Substitutions in a nanobody against UPF0235 protein DRJ31_04150

The target, UPF0235 protein DRJ31_04150 from a Candidatus Verstraetearchaeota archaeon: MGFVEDLGKAVRVKVCVKPQSGEDRFSLEGDELVYYTVEPLVKGRANASLVKALTKTLKVPREHVNIIYGVRDSVKVVEVRGVTVEEVKKRLLEALKKL

The starting nanobody, 125 residues long: QVQLVESGGGVVQPGRSLRLSCAASGSNSDSYIIGWYRQAPGKQRELVASILLSSRSINYADSVKGRFTISRDNSKNTMYLQMNSLKPEDTAVYYCYALALVLTDSGFLKAEKYWGQGTQVTVSS

Modelled complex:
Amino acid sequence: MGFVEDLGKAVRVKVCVKPQSGEDRFSLEGDELVYYTVEPLVKGRANASLVKALTKTLKVPREHVNIIYGVRDSVKVVEVRGVTVEEVKKRLLEALKKL
Amino acid sequence: QVQLVESGGGVVQPGRSLRLSCAASGSNSDSYIIGWYRQAPGKQRELVASILLSSRSINYADSVKGRFTISRDNSKNTMYLQMNSLKPEDTAVYYCYALALVLTDSGFLKAEKYWGQGTQVTVSS
Repeated sequence: MGFVEDLGKAVRVKVCVKPQSGEDRFSLEGDELVYYTVEPLVKGRANASLVKALTKTLKVPREHVNIIYGVRDSVKVVEVRGVTVEEVKKRLLEALKKL
Repeated sequence: QVQLVESGGGVVQPGRSLRLSCAASGSNSDSYIIGWYRQAPGKQRELVASILLSSRSINYADSVKGRFTISRDNSKNTMYLQMNSLKPEDTAVYYCYALALVLTDSGFLKAEKYWGQGTQVTVSS
């Protein structure tokens, strides 16, 4: 099973969030997508950081990015509208290659 | 699919050097980590060196630090492993590998590891 699922009109992205890190960045660790953030996993701060990072990385409006599962957990599923799985692959590779 | 072909293995005396090459073809633009593993007889395959292509961050196994150098030539789609000061314990089959993002037919995006066929390195007097 993968970490991005195509739903036709949207994608679902599974992300493991690691809070209180030294920086905000995505990483592929094994076959899991990890998001490091300086923000804590409290009061929606890490969630807001993840959503902002995804909007920037995937080049979609903020309102197209919604955490649909795991709001209070480190492992989250995020639904992103207005992007294809092919675009996600391309844009994640670009983000990962810049690290 | 990514295809990887190693070359440059051989038999050498301790203290000598070898340079391994790994030519990549196919969908290698989807790779984000490339590197080398080795497997000695009766042992599990172990990481030798890897490059995270985005940052050019390089990781070496402790047993080879200071002796081996991984590098790449993007214009030739080729990765190299320069192995200096070879020891008998470096005797193994050396494999290049790539970790790439793959879109499955069912619409999932996942990481996939690809392996070369291997090249034998033997360090003995």

The site combines the target's N-terminal strand, the region around Leu28 and a C-terminal helix bearing Lys89, Leu93 and Lys97. At the start, the nanobody's CDR3 loop pairs with the strand and reaches the helix, which CDR1 and CDR2 also touch. Numbering is sequential along each chain and follows no antibody scheme.

All structures and outcomes here are computed predictions, untested by experiment. Each trial alters the nanobody and is compared with the incumbent, the best design so far.

Trial 1. Lys113 to His, in CDR3, scores level with the incumbent. The lysine has no steady contact, whereas the histidine hydrogen bonds to target Asp31. Meanwhile, the binder's Ser54 stops packing against target Leu96. The new bond brings no net gain, and the starting design stays.

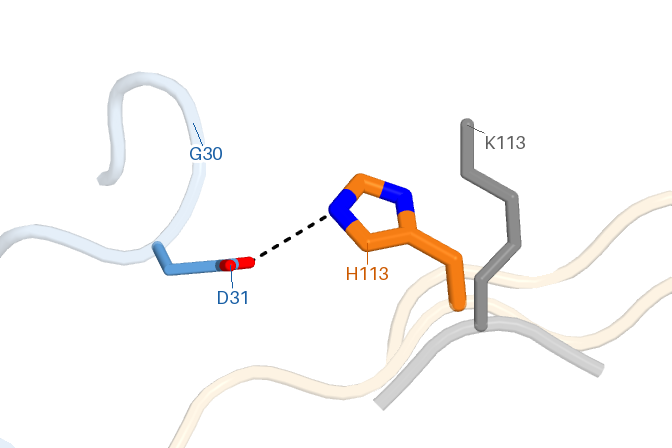
Lys113 to His near target Gly30 and Asp31, with the old side chain gray, the new one orange and target residues blue. These views use one predicted model apiece and draw its polar contacts as dashes; a bond that most other predictions lack is treated as absent in the text.

Trial 2. Lys113 to Ile makes no real difference either, and is dropped. Neither residue holds a steady contact, and binder Ser54 again loses its packing on target Leu96. Position 113 seems tolerant of quite different chemistries in this pose.

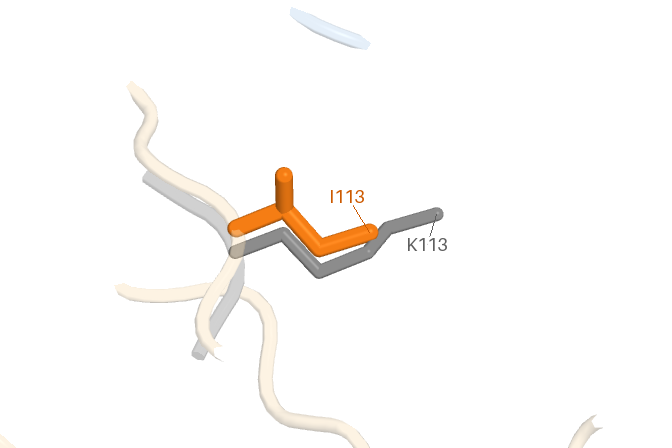
Lys113 to Ile, with no target residue close enough to draw.

Trial 3. Ile33 to Val in CDR1, together with Ile58 to Thr in CDR2, ties with the incumbent and is not kept. Neither position engages the target steadily before or after, which probably explains why smaller side chains matter so little here.

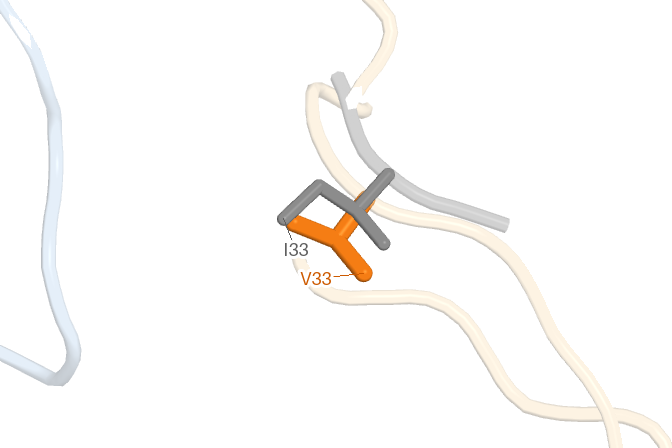
Ile33 to Val, with no target residue within drawing range.

Trial 4. Asp30 to Phe in CDR1 and Ser55 to Tyr in CDR2 together underperform in silico. Asp30 packs against target Lys89 and Leu93 and forms a salt bridge with that lysine, while Ser55 only grazes target Leu99. The variant cannot be placed reliably. Losing the charge pair is a plausible cause, but the bulky tyrosine may contribute.

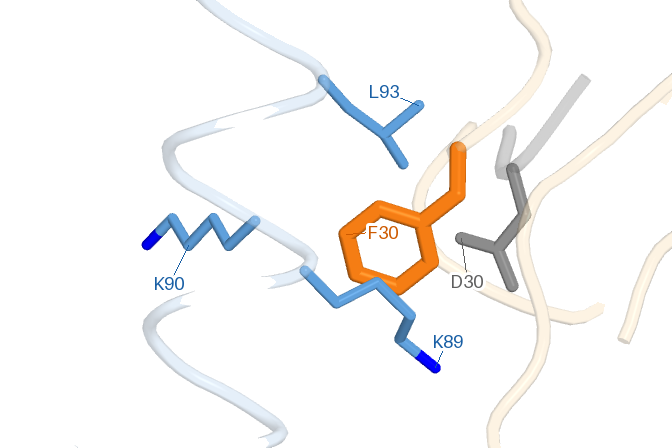
Asp30 to Phe beside target Lys89, Lys90 and Leu93.

Trial 5. With Tyr32 to Val in CDR1 and Leu109 to Trp in CDR3, the design scores below the incumbent. Tyr32 rests on target Leu28. Leu109 makes backbone hydrogen bonds with target Phe3 and Val4 and packs against both, as well as Lys89. The variant's position is uncertain. Valine may be too short or tryptophan too large, and this pair cannot tell us which.

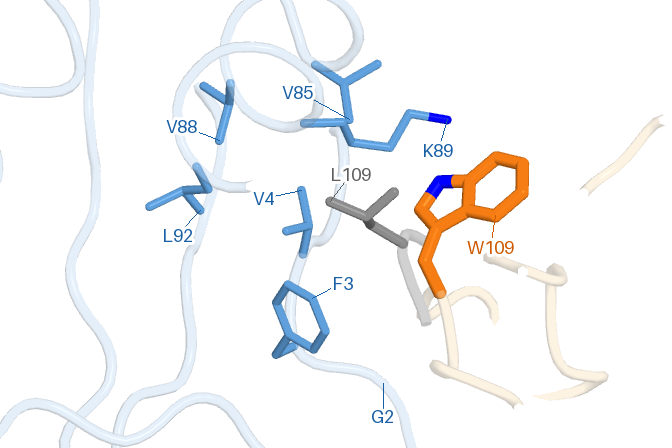
Leu109 to Trp among target Phe3, Val4, Val85, Val88, Lys89 and Leu92.

Trial 6. Ser31 to Thr in CDR1, paired with Lys110 to Tyr in CDR3, comes out about even. Both original residues are peripheral, with Ser31 brushing target Lys97 and Lys110 brushing target Gly2 and Phe3. The variant has no dependable pose, so the tie says little about its contacts. The incumbent stays.

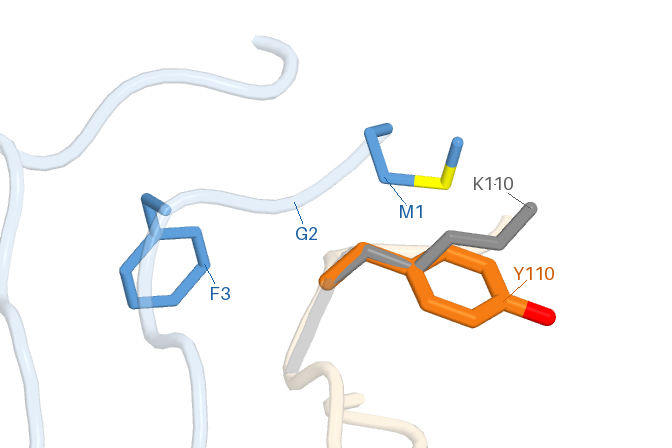
Lys110 to Tyr near target Met1, Gly2 and Phe3.

Trial 7. Phe108 to Lys, in CDR3, underperforms in silico. The ring lies against target Gly2 and Glu5. Lysine could in principle pair with that glutamate, but no clear arrangement emerges. A broad, flat side chain may cover this stretch better than a flexible, charged one.

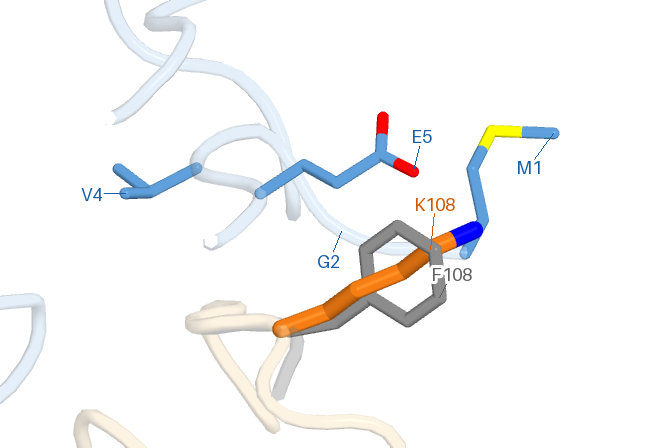
Phe108 to Lys beside target Met1, Gly2, Val4 and Glu5.

Trial 8. Leu103 to Phe and Leu109 to Phe, both in CDR3, score below the incumbent. Leu103 packs on target Val85 and Glu86, and Leu109 sits between the target's strand and helix. The variant's placement is unresolved. Both substitutions stay hydrophobic, which suggests that size or shape matters in at least one of these positions.

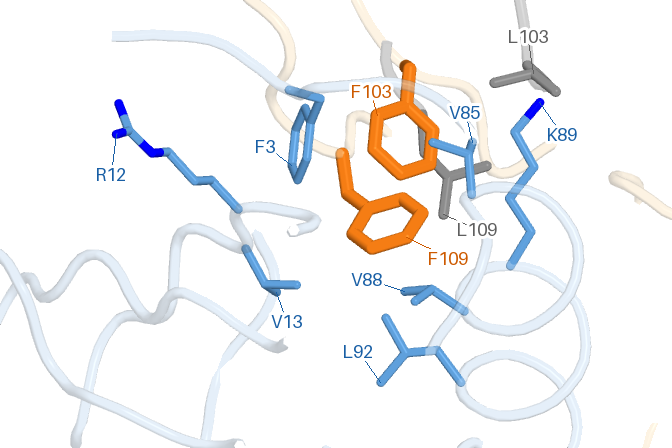
Leu103 to Phe and Leu109 to Phe near target Phe3, Arg12, Val13, Val85 and Lys89.

Trial 9. Leu101 to Asp, in CDR3, also scores below the incumbent. The leucine nestles among target Phe3, Leu28, Lys89 and Leu93, and without it the complex is poorly defined. Burying a carboxylate in this largely nonpolar patch probably costs more than the nearby lysine can repay.

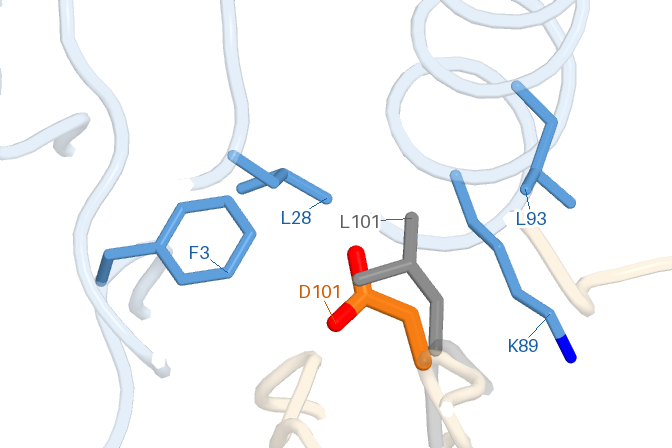
Leu101 to Asp, overlaid on the earlier pose, with target Phe3, Leu28, Lys89 and Leu93.

Trial 10. Lys110 to Asp underperforms the incumbent in silico. The lysine makes only glancing contact with target Gly2 and Phe3, and the variant has no trustworthy pose, so contacts do not explain the loss. Since tyrosine was tolerated in trial 6, the negative charge near target Asp31 is one possible cause.

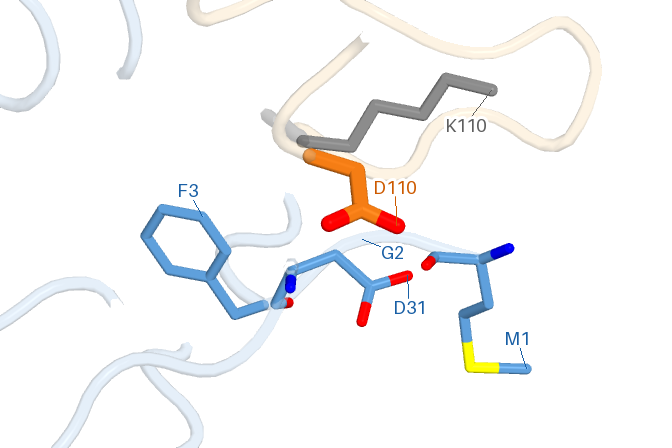
Lys110 to Asp, overlaid on the earlier pose, with target Met1, Gly2, Phe3 and Asp31.

Trial 11. The combination of Tyr32 to Asn and Leu101 to Val scores below the incumbent. Both original side chains pack on target Leu28, and Leu101 also covers target Phe3, Lys89 and Leu93. No reliable pose results. The smaller replacements may leave this surface underfilled, though their effects cannot be separated.

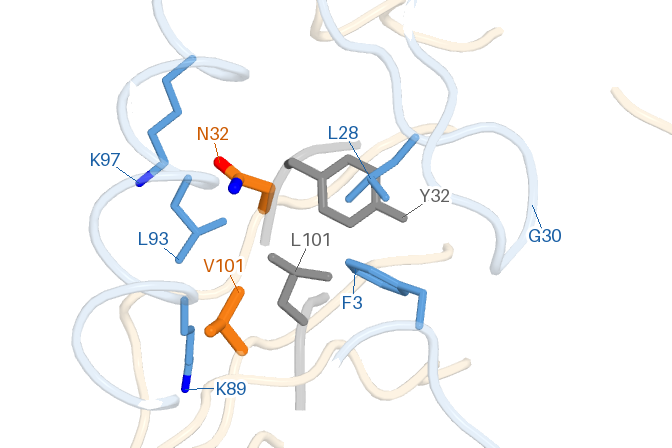
Leu101 to Val and Tyr32 to Asn, overlaid on the earlier pose, with target Phe3, Leu28, Lys89 and Leu93.

Trial 12. Leu109 to Lys underperforms in silico, and the variant's placement is again uncertain. Lysine has the backbone groups needed to pair with target Phe3 and Val4, so the side chain is the likely problem. It brings a positive charge to a nonpolar groove bordered by target Lys89.

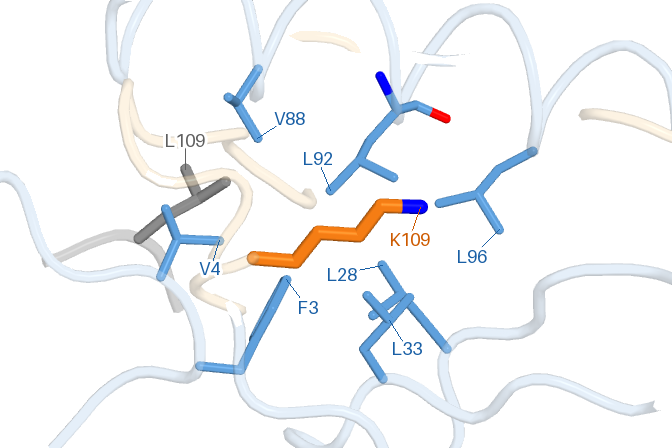
Leu109 to Lys, overlaid on the earlier pose, with target Phe3, Val4, Leu28, Val88 and Leu92.

Trial 13. Leu101 to Lys with Ala111 to Asn, both in CDR3, scores below the incumbent. Leu101 fills the patch between target Phe3 and Leu93, and Ala111 packs on target Asp31. The variant finds no convincing position. A charge at 101 is suspect, as in trial 9, but the asparagine could share responsibility.

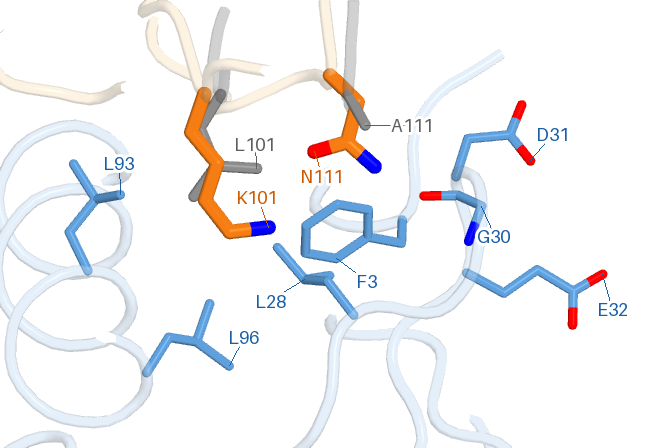
Leu101 to Lys and Ala111 to Asn, overlaid on the earlier pose, with target Phe3, Leu28, Asp31 and Leu93.

Trial 14. Ser31 to Asp, in CDR1, outperforms the incumbent in silico by a wide margin and replaces it. The serine skims target Lys97, and the aspartate only skims target Lys90 and Leu93, but the whole pose shifts. Binder Ile33 now packs on target Leu93, Leu96 and Lys97. In exchange, binder Ser29 loses its backbone hydrogen bond to target Lys97, binder Asp30 its packing on target Lys89, and binder Tyr32 its packing on target Leu28. The aspartate's light contacts do not account for so large a gain. Its charge may favor a new alignment along the lysine-rich helix.

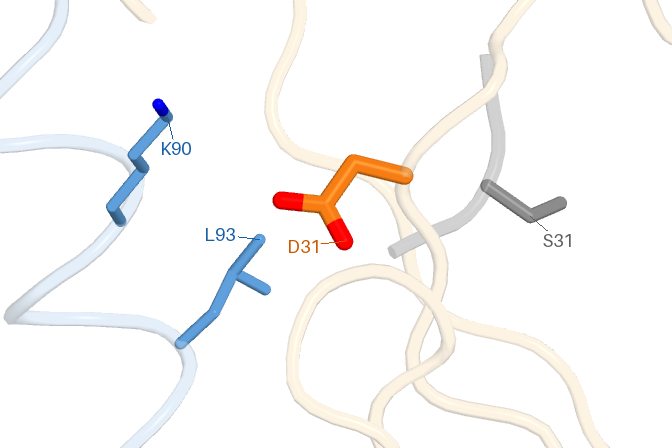
Ser31 to Asp beside target Lys90 and Leu93, with the old binder overlaid on the new pose.

Trial 15. Ser57 to Ile in CDR2, with Leu109 to Glu, scores far below the new incumbent. In the shifted pose, Ser57 packs against target Lys97 and hydrogen bonds to it. Leu109 retains its strand pairing and packs on target Val4, Val85 and Lys89. The variant cannot be placed with confidence. Removing the hydroxyl and putting an acid among valines could each be costly.

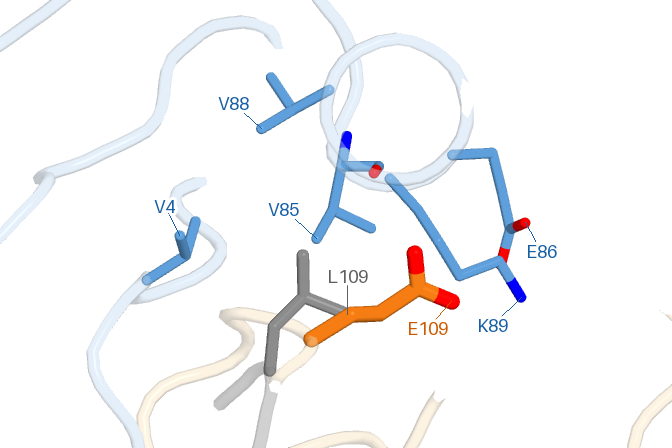
Leu109 to Glu, overlaid on the earlier pose, with target Val4, Val85, Glu86, Val88 and Lys89.

Trial 16. Leu109 to Ser, on its own, underperforms heavily in silico and leaves the pose undetermined. Serine is uncharged but too small and polar to replace the packing on target Val4, Val85 and Lys89. Read alongside the other variants at 109, this suggests that the groove needs a hydrophobic side chain of about leucine's size.

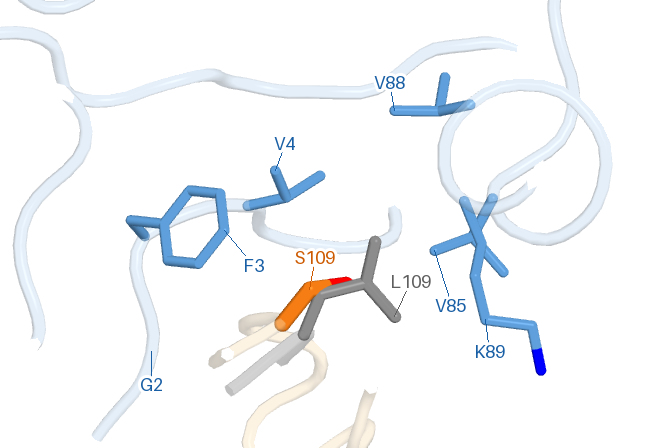
Leu109 to Ser, overlaid on the earlier pose, with target Phe3, Val4, Val85, Val88 and Lys89.

Trial 17. Leu52 to Ser in CDR2, combined with Leu101 to Glu, scores far below the incumbent. Leu52 lies on target Leu93, Glu94 and Lys97, while Leu101 now contacts target Phe3, Lys89, Leu92 and Leu93. No firm pose is found. Both substitutions take nonpolar cover from target Leu93, a likely cause that cannot be assigned to either alone.

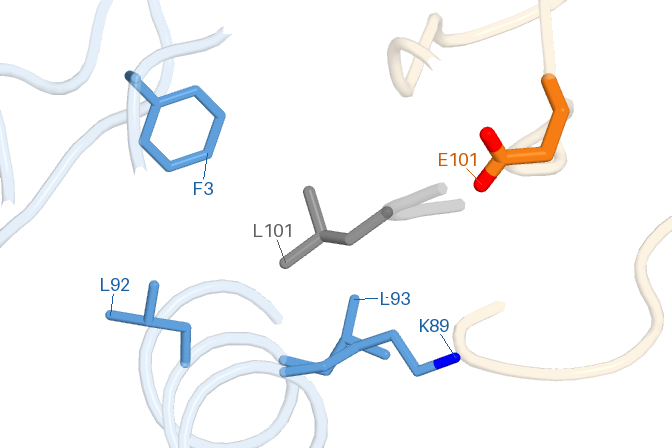
Leu101 to Glu, overlaid on the earlier pose, with target Phe3, Lys89, Leu92 and Leu93.

Trial 18. Ile33 to Val and Ile58 to Thr, the pair from trial 3, now score above the incumbent and are carried forward. Val33 keeps the packing on target Leu93 and Lys97 but gives up Leu96. Thr58, like the isoleucine, only grazes target Lys97. Binder Leu47 gains packing on target Lys98, and binder Asn59 on target Lys97, while binder Ser57 trades its packing on that lysine for a hydrogen bond to target Glu94. The smaller residues may let the helix settle against CDR2 and the framework, though neither can be credited alone. A pair that is neutral in one pose can thus help in another.

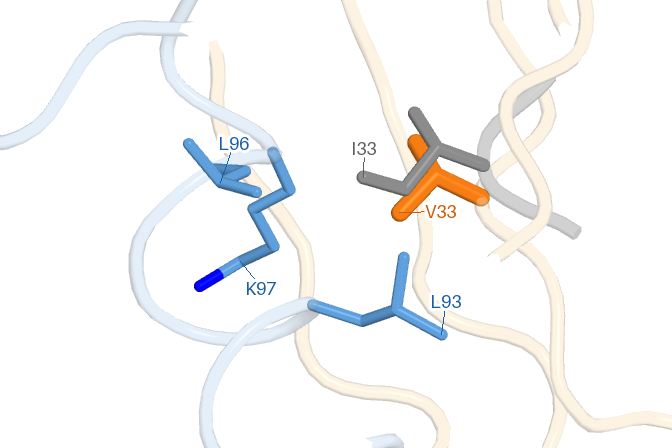
Ile33 to Val against target Leu93, Leu96 and Lys97.

Trial 19. Ile34 to Met, in CDR1, scores on a par with the incumbent and is not adopted. Neither side chain has steady contact with the target, so this conservative substitution probably leaves the interface undisturbed.

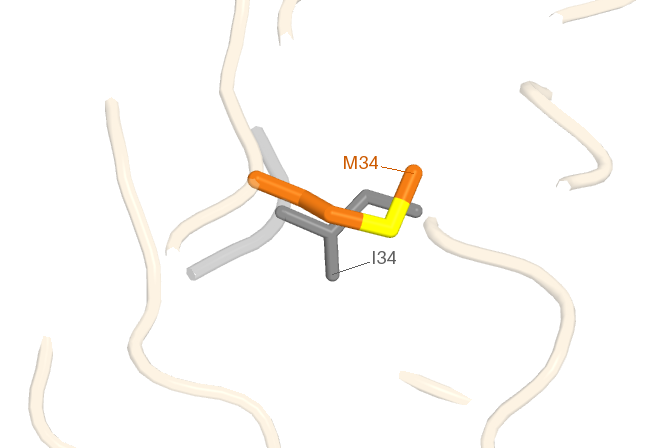
Ile34 to Met, with no target residue near enough to show.

The best design overall comes from trial 18 and carries Ser31 to Asp, Ile33 to Val and Ile58 to Thr. It scores far above the start, and its interface is predicted with confidence.

The final sequence: QVQLVESGGGVVQPGRSLRLSCAASGSNSDDYVIGWYRQAPGKQRELVASILLSSRSTNYADSVKGRFTISRDNSKNTMYLQMNSLKPEDTAVYYCYALALVLTDSGFLKAEKYWGQGTQVTVSS

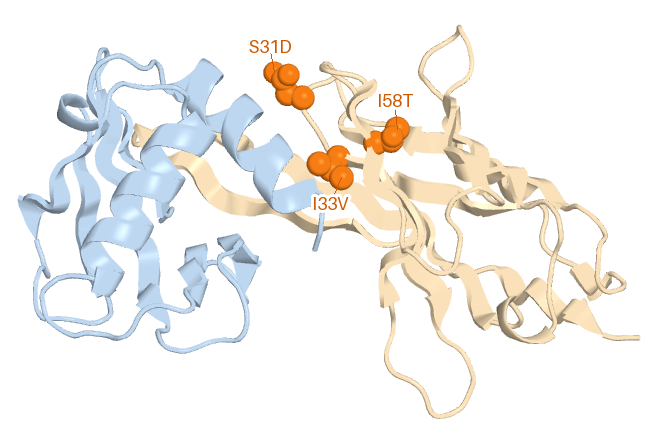
The whole final complex, with the target pale blue, the binder pale orange and side chains that differ from the start as orange spheres.

Against this target, the predictions favor a hydrophobic CDR3 that pairs with the N-terminal strand. The binder's Gly107 and Leu109 make backbone hydrogen bonds, the former with target Asp6 and the latter with target Phe3 and Val4. Leucine is preferred at 109 and 101, where it fills the space between strand and helix, and the ring of Phe108 covers target Met1, Gly2 and Glu5. Less well tested are binder Leu103 on target Val85 and binder Leu99 on target Leu28, Leu93 and Leu96.

Along the helix, the predictions favor an acid at binder position 31, which in the final model forms a salt bridge with target Lys89 despite lying near target Glu86. The binder's Val33 and Leu52 cover target Leu93, and its serines at 50, 55 and 57 offer hydrogen bonds to target Glu94 or Lys97. Valine at 33 and threonine at 58 are favored as a pair once Asp31 is present.

The predictions disfavor charged residues at binder positions 101 and 109, serine at 109, lysine at 108 and aspartate at 110. Aromatic residues at 109 also look unpromising, although they appear only alongside other substitutions.